Nanobody variants against peroxiredoxin

Target, peroxiredoxin: MAKVAIVCNGAEPSNVFPPLILGASAIACGDEVILFYTPGGAPALVKGKLEEMRGKKGLPDPVELYEGIVKLGGRIYVCELALEAKELRKEDFREGVEIIGATTFMGKIKDVTVTFSF

Starting nanobody, numbered sequentially along the chain: QVQLVESGGGVVQPGRSLRLSCAASGFTFRVIQIGWYRQAPGKQRELVARINIESGEINYADSVKGRFTISRDNSKNTMYLQMNSLKPEDTAVYYCAAIAVEPFDIVRFYWGQGTQVTVSS

In silico complex, binder last:
């Protein structure tokens, strides 16, 4: 069993799909999963944004992937700097998002064995 | 159409037992994992117990080890969770979940609507 951390740096489809696909697959392999969204990635988790990306040919449903990750124990973090940098509030994000700082994130991943950045 | 239906929840006193059932139907793809998750009010959903179908490996959350037993009856497409020595901290909605692999190695999650378990004196 591995512990996987994925840093998510952008809000375009090319930034959004890989973390969700790999996160879901890691859960299916029995691994623990953490997704951390930097200010650049945080807009992807605003309510309604994943829904706008549904139906793309050849890609799975990002809403179903996100919800599955959360419901099966994946942890979804947004960097607290995103709130001021993007003029967002916690209530603007979809359910399951937790707001933490970068130092707290680094403390949570001390035992991570696999990392990705997108 | 895939369905997972939980049953067996209820209100019980501390120290008592309950048995949850999850009836599965409609799967046309290979199921690789089945399990139980729970969510208490105001808390994140957490793993309770799971079975890897291919290896037979079973994993339990530390908080339930020695008290809960997951099992399955393949002839009935049913998974069970035997919950013994129940504590107030076990109060939660319990969800049955399955992970399947669809064509092109795409992972898909399925879960039921949940069944309430309340442990109180």
């Amino acid at each position: 069993m591995a512990k996987v951390a994925i840093v998510c740096n952008g809000a375009e489809p090319s930034n959004v799909f890989p973390p969700l696909i790999l996160g879901a697959s890691a859960i299916a392999c029995g691994d623990e999963v953490i997704l951390f969204y930097t200010p650049g990635g945080a807009p992807a988790l605003v309510k309604g944004k994943l829904e706008e990306m549904r139906g793309k040919k050849g890609l799975p449903d990002p809403v179903e992937l996100y919800e599955g990750i959360v419901k099966l124990g994946g942890r979804i973090y947004v960097c607290e700097l995103a709130l001021e940098a993007k003029e967002l509030r916690k209530e603007d994000f979809r359910e399951g998002v937790e707001i933490i700082g970068a130092t707290t994130f680094m403390g949570k991943i001390k035992d991570v064995t696999v990392t990705f950045s997108f | 159409q895939v369905q997972l239906v939980e049953s067996g929840g209820g209100v019980v006193q501390p120290g008592r037992s309950l048995r949850l059932s999850c009836a599965a139907s409609g799967f046309t793809f290979r199921v690789i994992q089945i399990g139980w998750y729970r969510q208490a009010p105001g808390k994140q959903r957490e793993l309770v117990a799971r079975i890897n179908i291919e290896s037979g490996e079973i994993n339990y959350a530390d908080s339930v080890k020695g008290r809960f037993t997951i099992s399955r009856d393949n002839s009935k497409n049913t998974m069970y969770l035997q919950m013994n020595s129940l504590k107030p901290e076990d109060t939660a909605v319990y969800y049955c979940a399955a992970i399947a692999v669809e064509p092109f190695d795409i992972v898909r999650f399925y879960w039921g609507q949940g069944t309430q378990v309340t442990v109180s004196s």

Every structure was computed, and all binding outcomes were inferred from those predictions rather than measured.

The first step made p.Phe109Ala in the binder's CDR3 loop, where the phenyl ring lay against target Ala24, Gly68 and Leu72. Predicted binding was weaker, and the starting sequence remained the working design. The variant could not be placed reliably on the target, probably because a methyl group cannot cover this nonpolar helical surface.

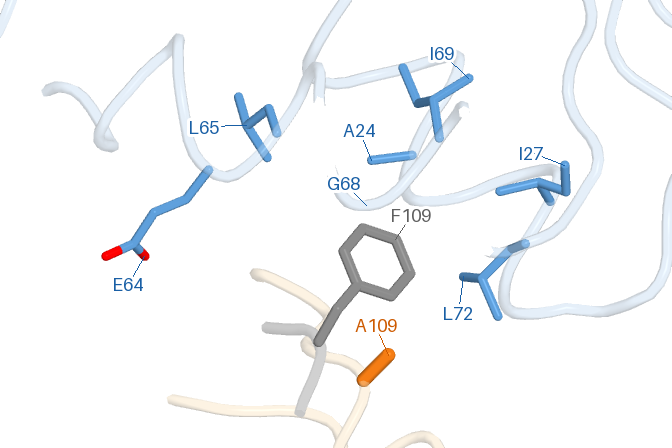
Binder p.Phe109Ala (old side chain gray, new orange) with target residues including Ala24, Gly68 and Leu72 (blue). Here and below, any dashes link polar atoms that lie close in one sampled model; the text follows the consensus of the predictions, so the two can differ.

Step 2 combined p.Gln33Trp in CDR1 with p.Ile99Leu in CDR3. The glutamine grazed target Ile27 and Ala28, and the isoleucine rested on target Ala28 and Leu72. Predicted affinity decreased, and both mutations were dropped. No dependable complex emerged, so crowding by tryptophan could not be distinguished from a poor fit of leucine.

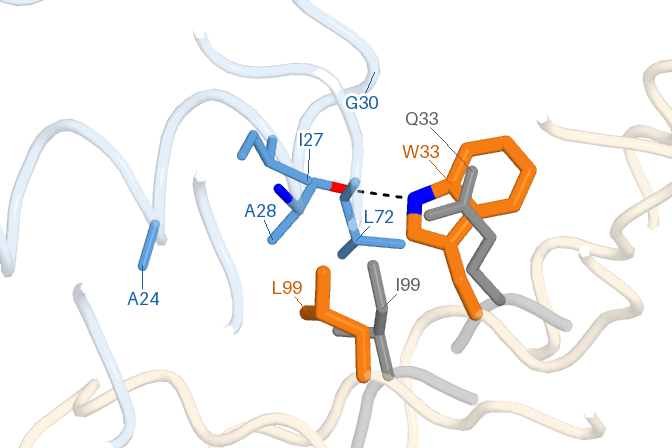
Binder p.Gln33Trp and p.Ile99Leu with target Ile27, Ala28 and Leu72.

Step 3 paired p.Ile99Leu with p.Arg50Gly in CDR2, where the arginine contacted target Gly30 and hydrogen-bonded to its backbone. The predicted effect was negative, and neither was kept. The binding mode was uncertain; glycine cannot supply a side-chain hydrogen bond, but the leucine may also have contributed.

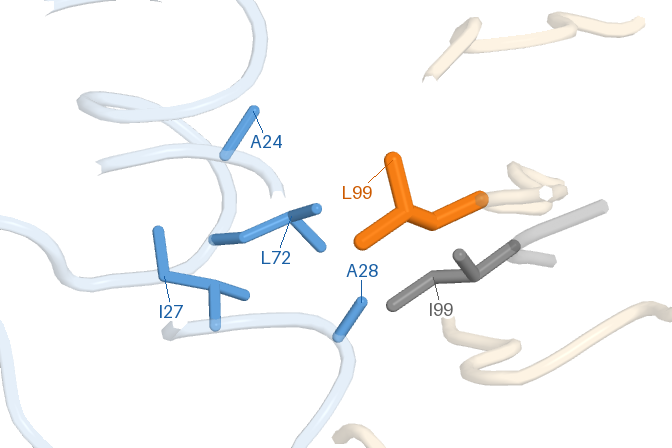
Binder p.Ile99Leu with target Ala28 and Leu72.

Step 4 introduced p.Ile32Phe, at a CDR1 residue that brushed target Ala28, and p.Arg50Gln, opposite target Gly30. The pair was predicted to weaken binding and was discarded. No clear interface formed, perhaps because glutamine lacked arginine's reach or the ring was too bulky.

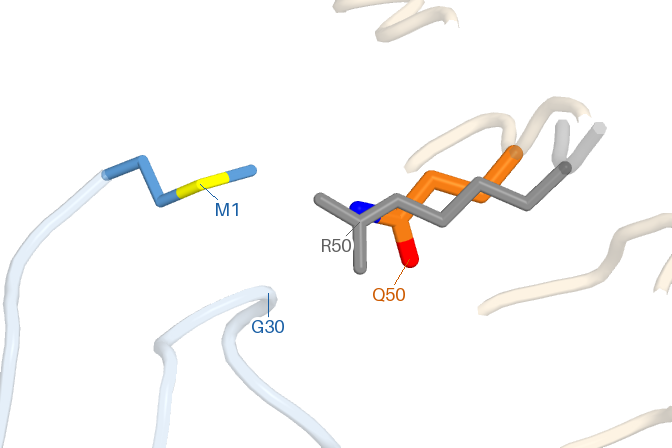
Binder p.Arg50Gln with target Met1 and Gly30.

Step 5 made p.Ile32Val and p.Ile99Pro, replacing the two isoleucines beside target Ala28. Predicted affinity increased, and this became the working design. Binder Val32 now met target Cys29, while binder Pro99 preserved the contacts with target Ala28 and Leu72. Smaller side chains may have allowed a closer fit, and proline may have stiffened CDR3, but neither mutation was tested alone.

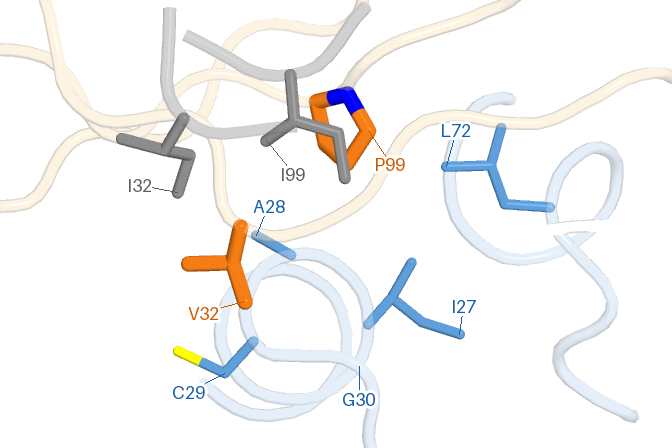
Binder p.Ile32Val and p.Ile99Pro with target Ala28, Cys29 and Leu72.

Step 6 placed p.Ala97Trp and p.Val107Trp in CDR3. The alanine only just reached target Leu72, whereas the valine sat against target Ala24, Ser25 and Ala28. Predicted binding was much weaker, and both were rejected. The variant had no well-defined position, suggesting too little room beside the helices for one or both indole rings.

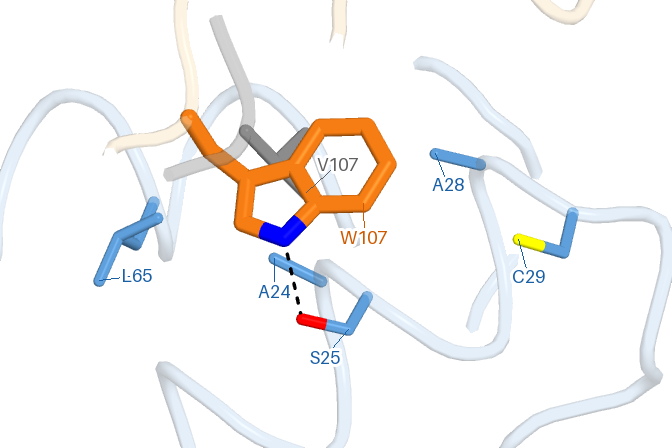
Binder p.Val107Trp with target Ala24, Ser25 and Ala28.

Step 7 combined p.Asp105Ser and p.Phe109Gln in CDR3. The aspartate skimmed target Ser25, and the phenylalanine covered target Ala24, Leu65, Gly68 and Leu72. The predicted effect was strongly negative, so the working design stood. New contacts could not be assigned, but a polar amide would plausibly suit this hydrophobic patch poorly.

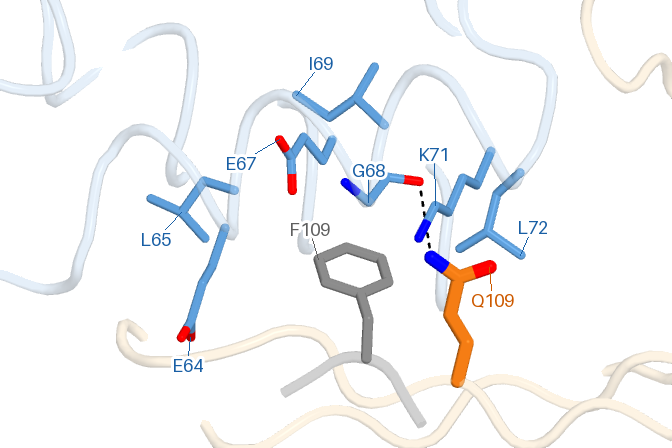
Binder p.Phe109Gln with target Leu65, Gly68 and Leu72.

Step 8 joined p.Arg30Lys, at a CDR1 position without a persistent contact, to p.Arg50Tyr, at the residue bonded to target Gly30. Predicted affinity decreased sharply, and neither was retained. The complex was poorly defined. Loss of the backbone hydrogen bond seemed the likelier cause, although it was not isolated.

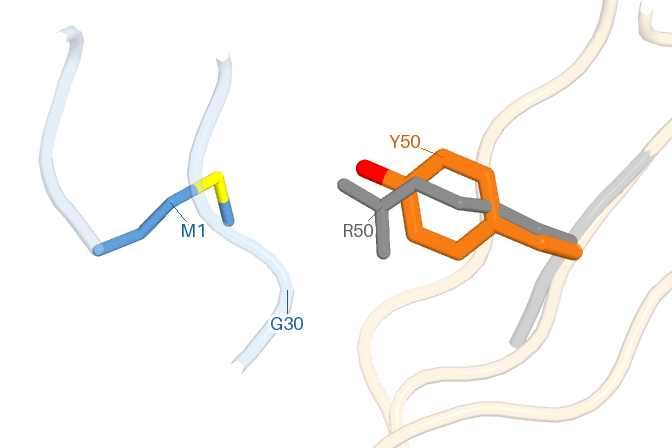
Binder p.Arg50Tyr, overlaid on the working design's pose, with target Met1 and Gly30.

Step 9 made p.Asn52Leu in CDR2, where the asparagine lightly touched target Cys29. The mutation was predicted to strengthen binding and was carried forward. The leucine settled against target Gly30. Elsewhere, binder Gln33 gained a hydrogen bond to the backbone of target Ala28, binder Phe109 reached target Ile27, and binder Pro99 lost contact with target Leu72. A nonpolar side chain may have fitted the end of the helix better and shifted how the binder sat.

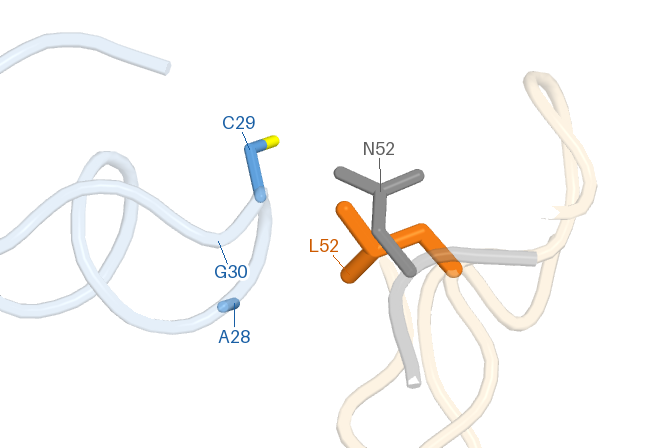
Binder p.Asn52Leu with target Ala28, Cys29 and Gly30.

Step 10 tested p.Ile106Phe and p.Phe109Asp in CDR3. The isoleucine leaned on target Pro60, and the phenylalanine spanned target Ala24, Ile27, Leu65, Gly68 and Leu72. With predicted binding far weaker, the pair was set aside. No reliable arrangement was found, consistent with the cost of burying a carboxylate among nonpolar residues.

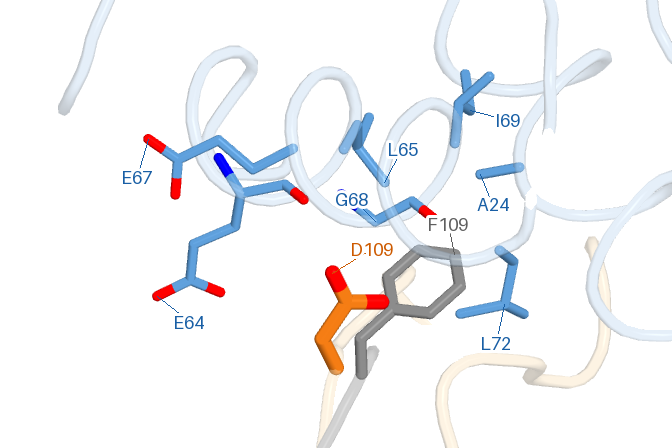
Binder p.Phe109Asp, overlaid on the working design's pose, with target Ala24, Leu65 and Leu72.

Step 11 altered the same contacts with p.Ile106Phe and p.Phe109Lys. The predicted effect was again strongly negative, and both were dropped. The interface was unresolved. A positive charge appeared no more suitable than a negative one, though the shared mutation at binder position 106 could have contributed to both results.

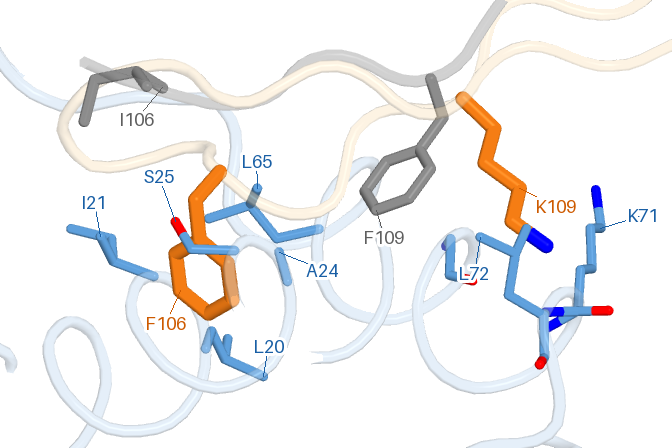
Binder p.Ile106Phe and p.Phe109Lys, overlaid on the working design's pose, with target Ile21, Ala24, Leu65 and Leu72.

Step 12 introduced p.Glu102Asp and p.Arg108His in CDR3. The glutamate had no stable partner on the target, and the arginine formed a salt bridge with target Glu64. Predicted binding was stronger, and both entered the working design. Binder His108 hydrogen-bonded to target Glu64, binder Asp102 stayed unengaged, and binder Gln33 lost a hydrogen bond to the backbone of target Ile27. These contacts did not explain the gain.

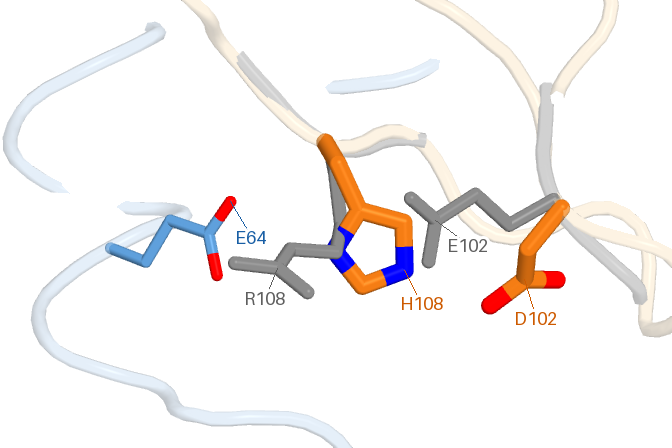
Binder p.Glu102Asp and p.Arg108His with target Glu64.

Step 13 combined p.Val107Ile, facing target Ala24, Ser25 and Ala28, with p.Phe109Arg. Besides covering its hydrophobic patch, the phenylalanine now made a backbone hydrogen bond to target Glu64. A large decrease in predicted affinity ruled the pair out. The binder's placement was uncertain, probably owing more to the charged arginine than to the modestly larger isoleucine.

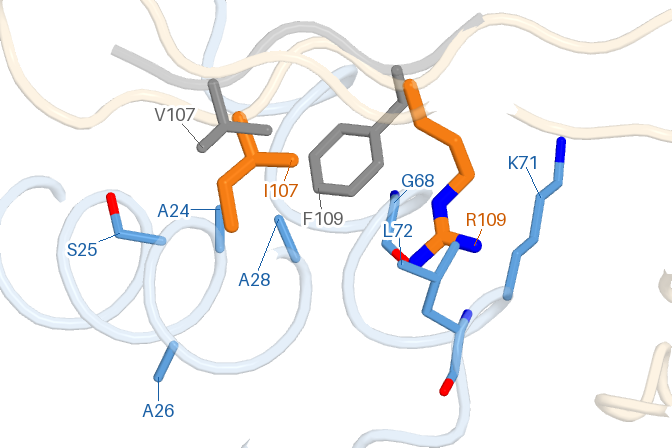
Binder p.Val107Ile and p.Phe109Arg, overlaid on the working design's pose, with target Ala24, Ala28, Gly68 and Leu72.

Step 14 made p.Phe109Tyr alone, adding a hydroxyl to the ring on that same patch. This was predicted to weaken binding greatly and was not kept. The tyrosine hydrogen-bonded to the backbone of target Ala24 and still touched target Ala24, Gly68 and Leu72, but lost target Ile27, Leu65 and the bond to Glu64. Accommodating the hydroxyl probably displaced the ring from its close fit.

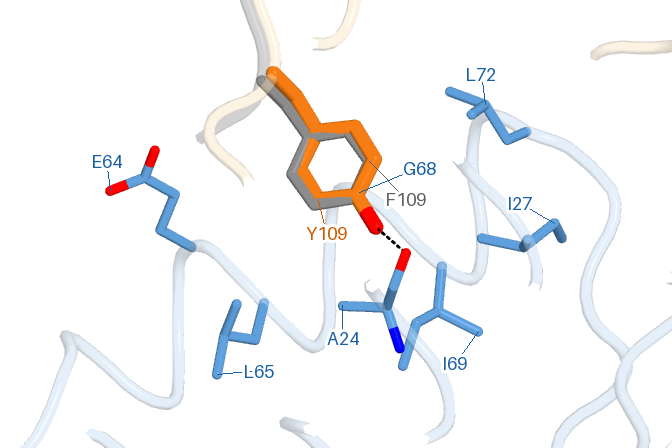
Binder p.Phe109Tyr with target Ala24, Ile27, Glu64, Leu65 and Leu72.

Step 15 paired p.Val107Phe with p.Phe109Arg, at the two residues that shared target Ala24. Predicted binding was much weaker, leaving the working design unchanged. No credible complex resulted; charge on the nonpolar patch was a likely cause, possibly compounded by bulk at binder position 107.

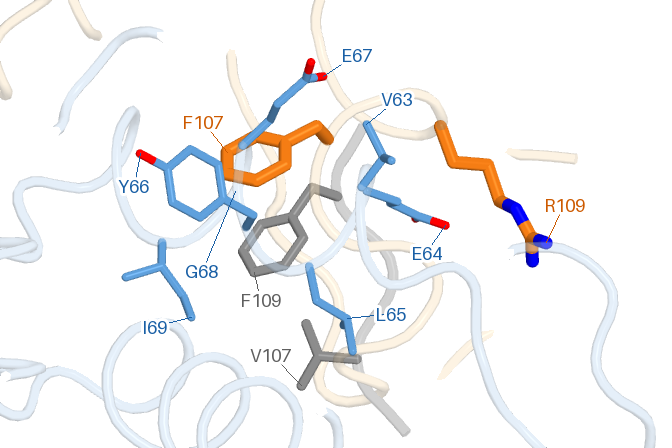
Binder p.Val107Phe and p.Phe109Arg, overlaid on the working design's pose, with target Glu64, Leu65 and Gly68.

Step 16 made p.Val31Pro in CDR1, where the valine had no lasting contact with the target. Predicted affinity was essentially unchanged, and valine was retained. Proline made no consistent contact either, suggesting that this position contributed little to the interface.

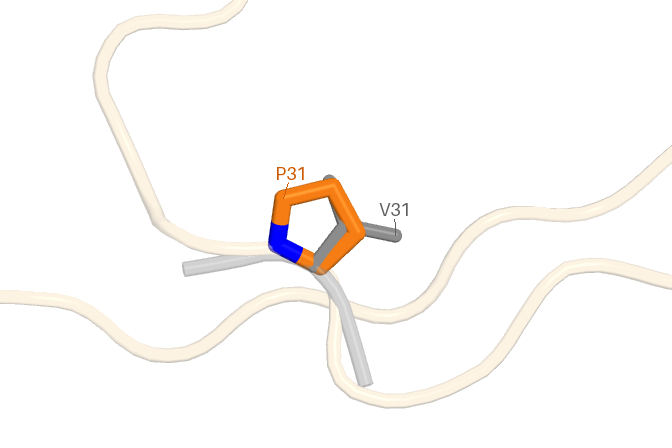
Binder p.Val31Pro, with no target residue near enough to be drawn.

Step 17 tested p.Pro99Met, at the CDR3 residue resting on target Ala28. The predicted effect was negative, and proline stayed. Methionine reached target Ile27, Ala28 and Leu72, and binder Gln33 regained its bond to the backbone of target Ile27. However, binder Val32 lost target Ala28 and binder Phe109 lost target Ile27. The longer side chain may have gained contacts at its neighbors' expense, while giving up proline's rigidity.

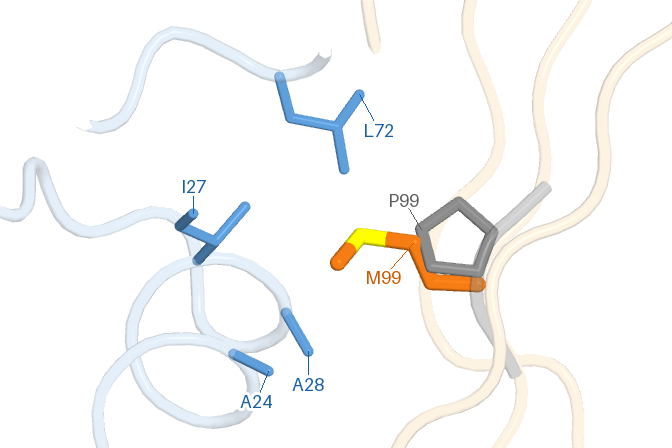
Binder p.Pro99Met with target Ile27, Ala28 and Leu72.

The best design was the one from step 12, carrying p.Ile32Val, p.Asn52Leu, p.Ile99Pro, p.Glu102Asp and p.Arg108His. Its predicted binding was much stronger than that of the starting nanobody, and its interface was modelled with moderate confidence.

Final sequence: QVQLVESGGGVVQPGRSLRLSCAASGFTFRVVQIGWYRQAPGKQRELVARILIESGEINYADSVKGRFTISRDNSKNTMYLQMNSLKPEDTAVYYCAAPAVDPFDIVHFYWGQGTQVTVSS

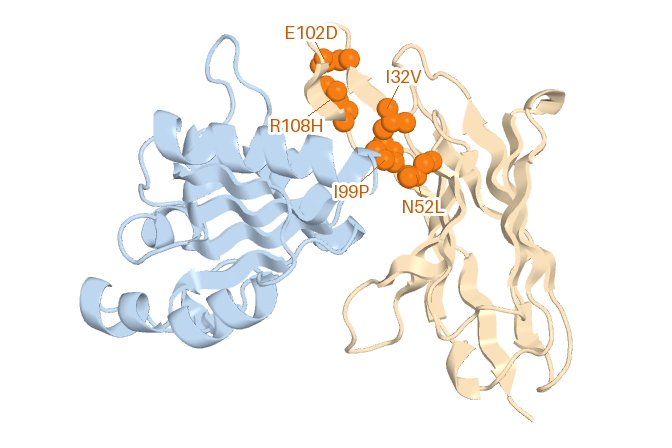
The final complex, with the target pale blue, the binder pale orange and the side chains that differ from the start as orange spheres.

Overall, the predictions favored close nonpolar packing on the target's helical surface around Ala24, Ala28, Gly68 and Leu72. Binder Phe109 was central, supported by Val107, Pro99 and Val32. Binder Ile106 covered target Pro60, and binder framework residues Tyr37, Arg45 and Trp111 met target Lys71 or Leu72. Near target Gly30, the predictions favored leucine at binder position 52 and, less certainly, a hydrogen-bonding arginine at 50. Binder Gln33 and His108 supplied hydrogen bonds to the target's Ala28 backbone and Glu64, respectively. The clearest changes to avoid in the binder were shrinking or hydroxylating Phe109 and putting methionine at 99. Polar or charged residues at 109, aromatic residues at 106 or 107, and replacements of Arg50 were also disfavored, although only ever tested alongside another mutation.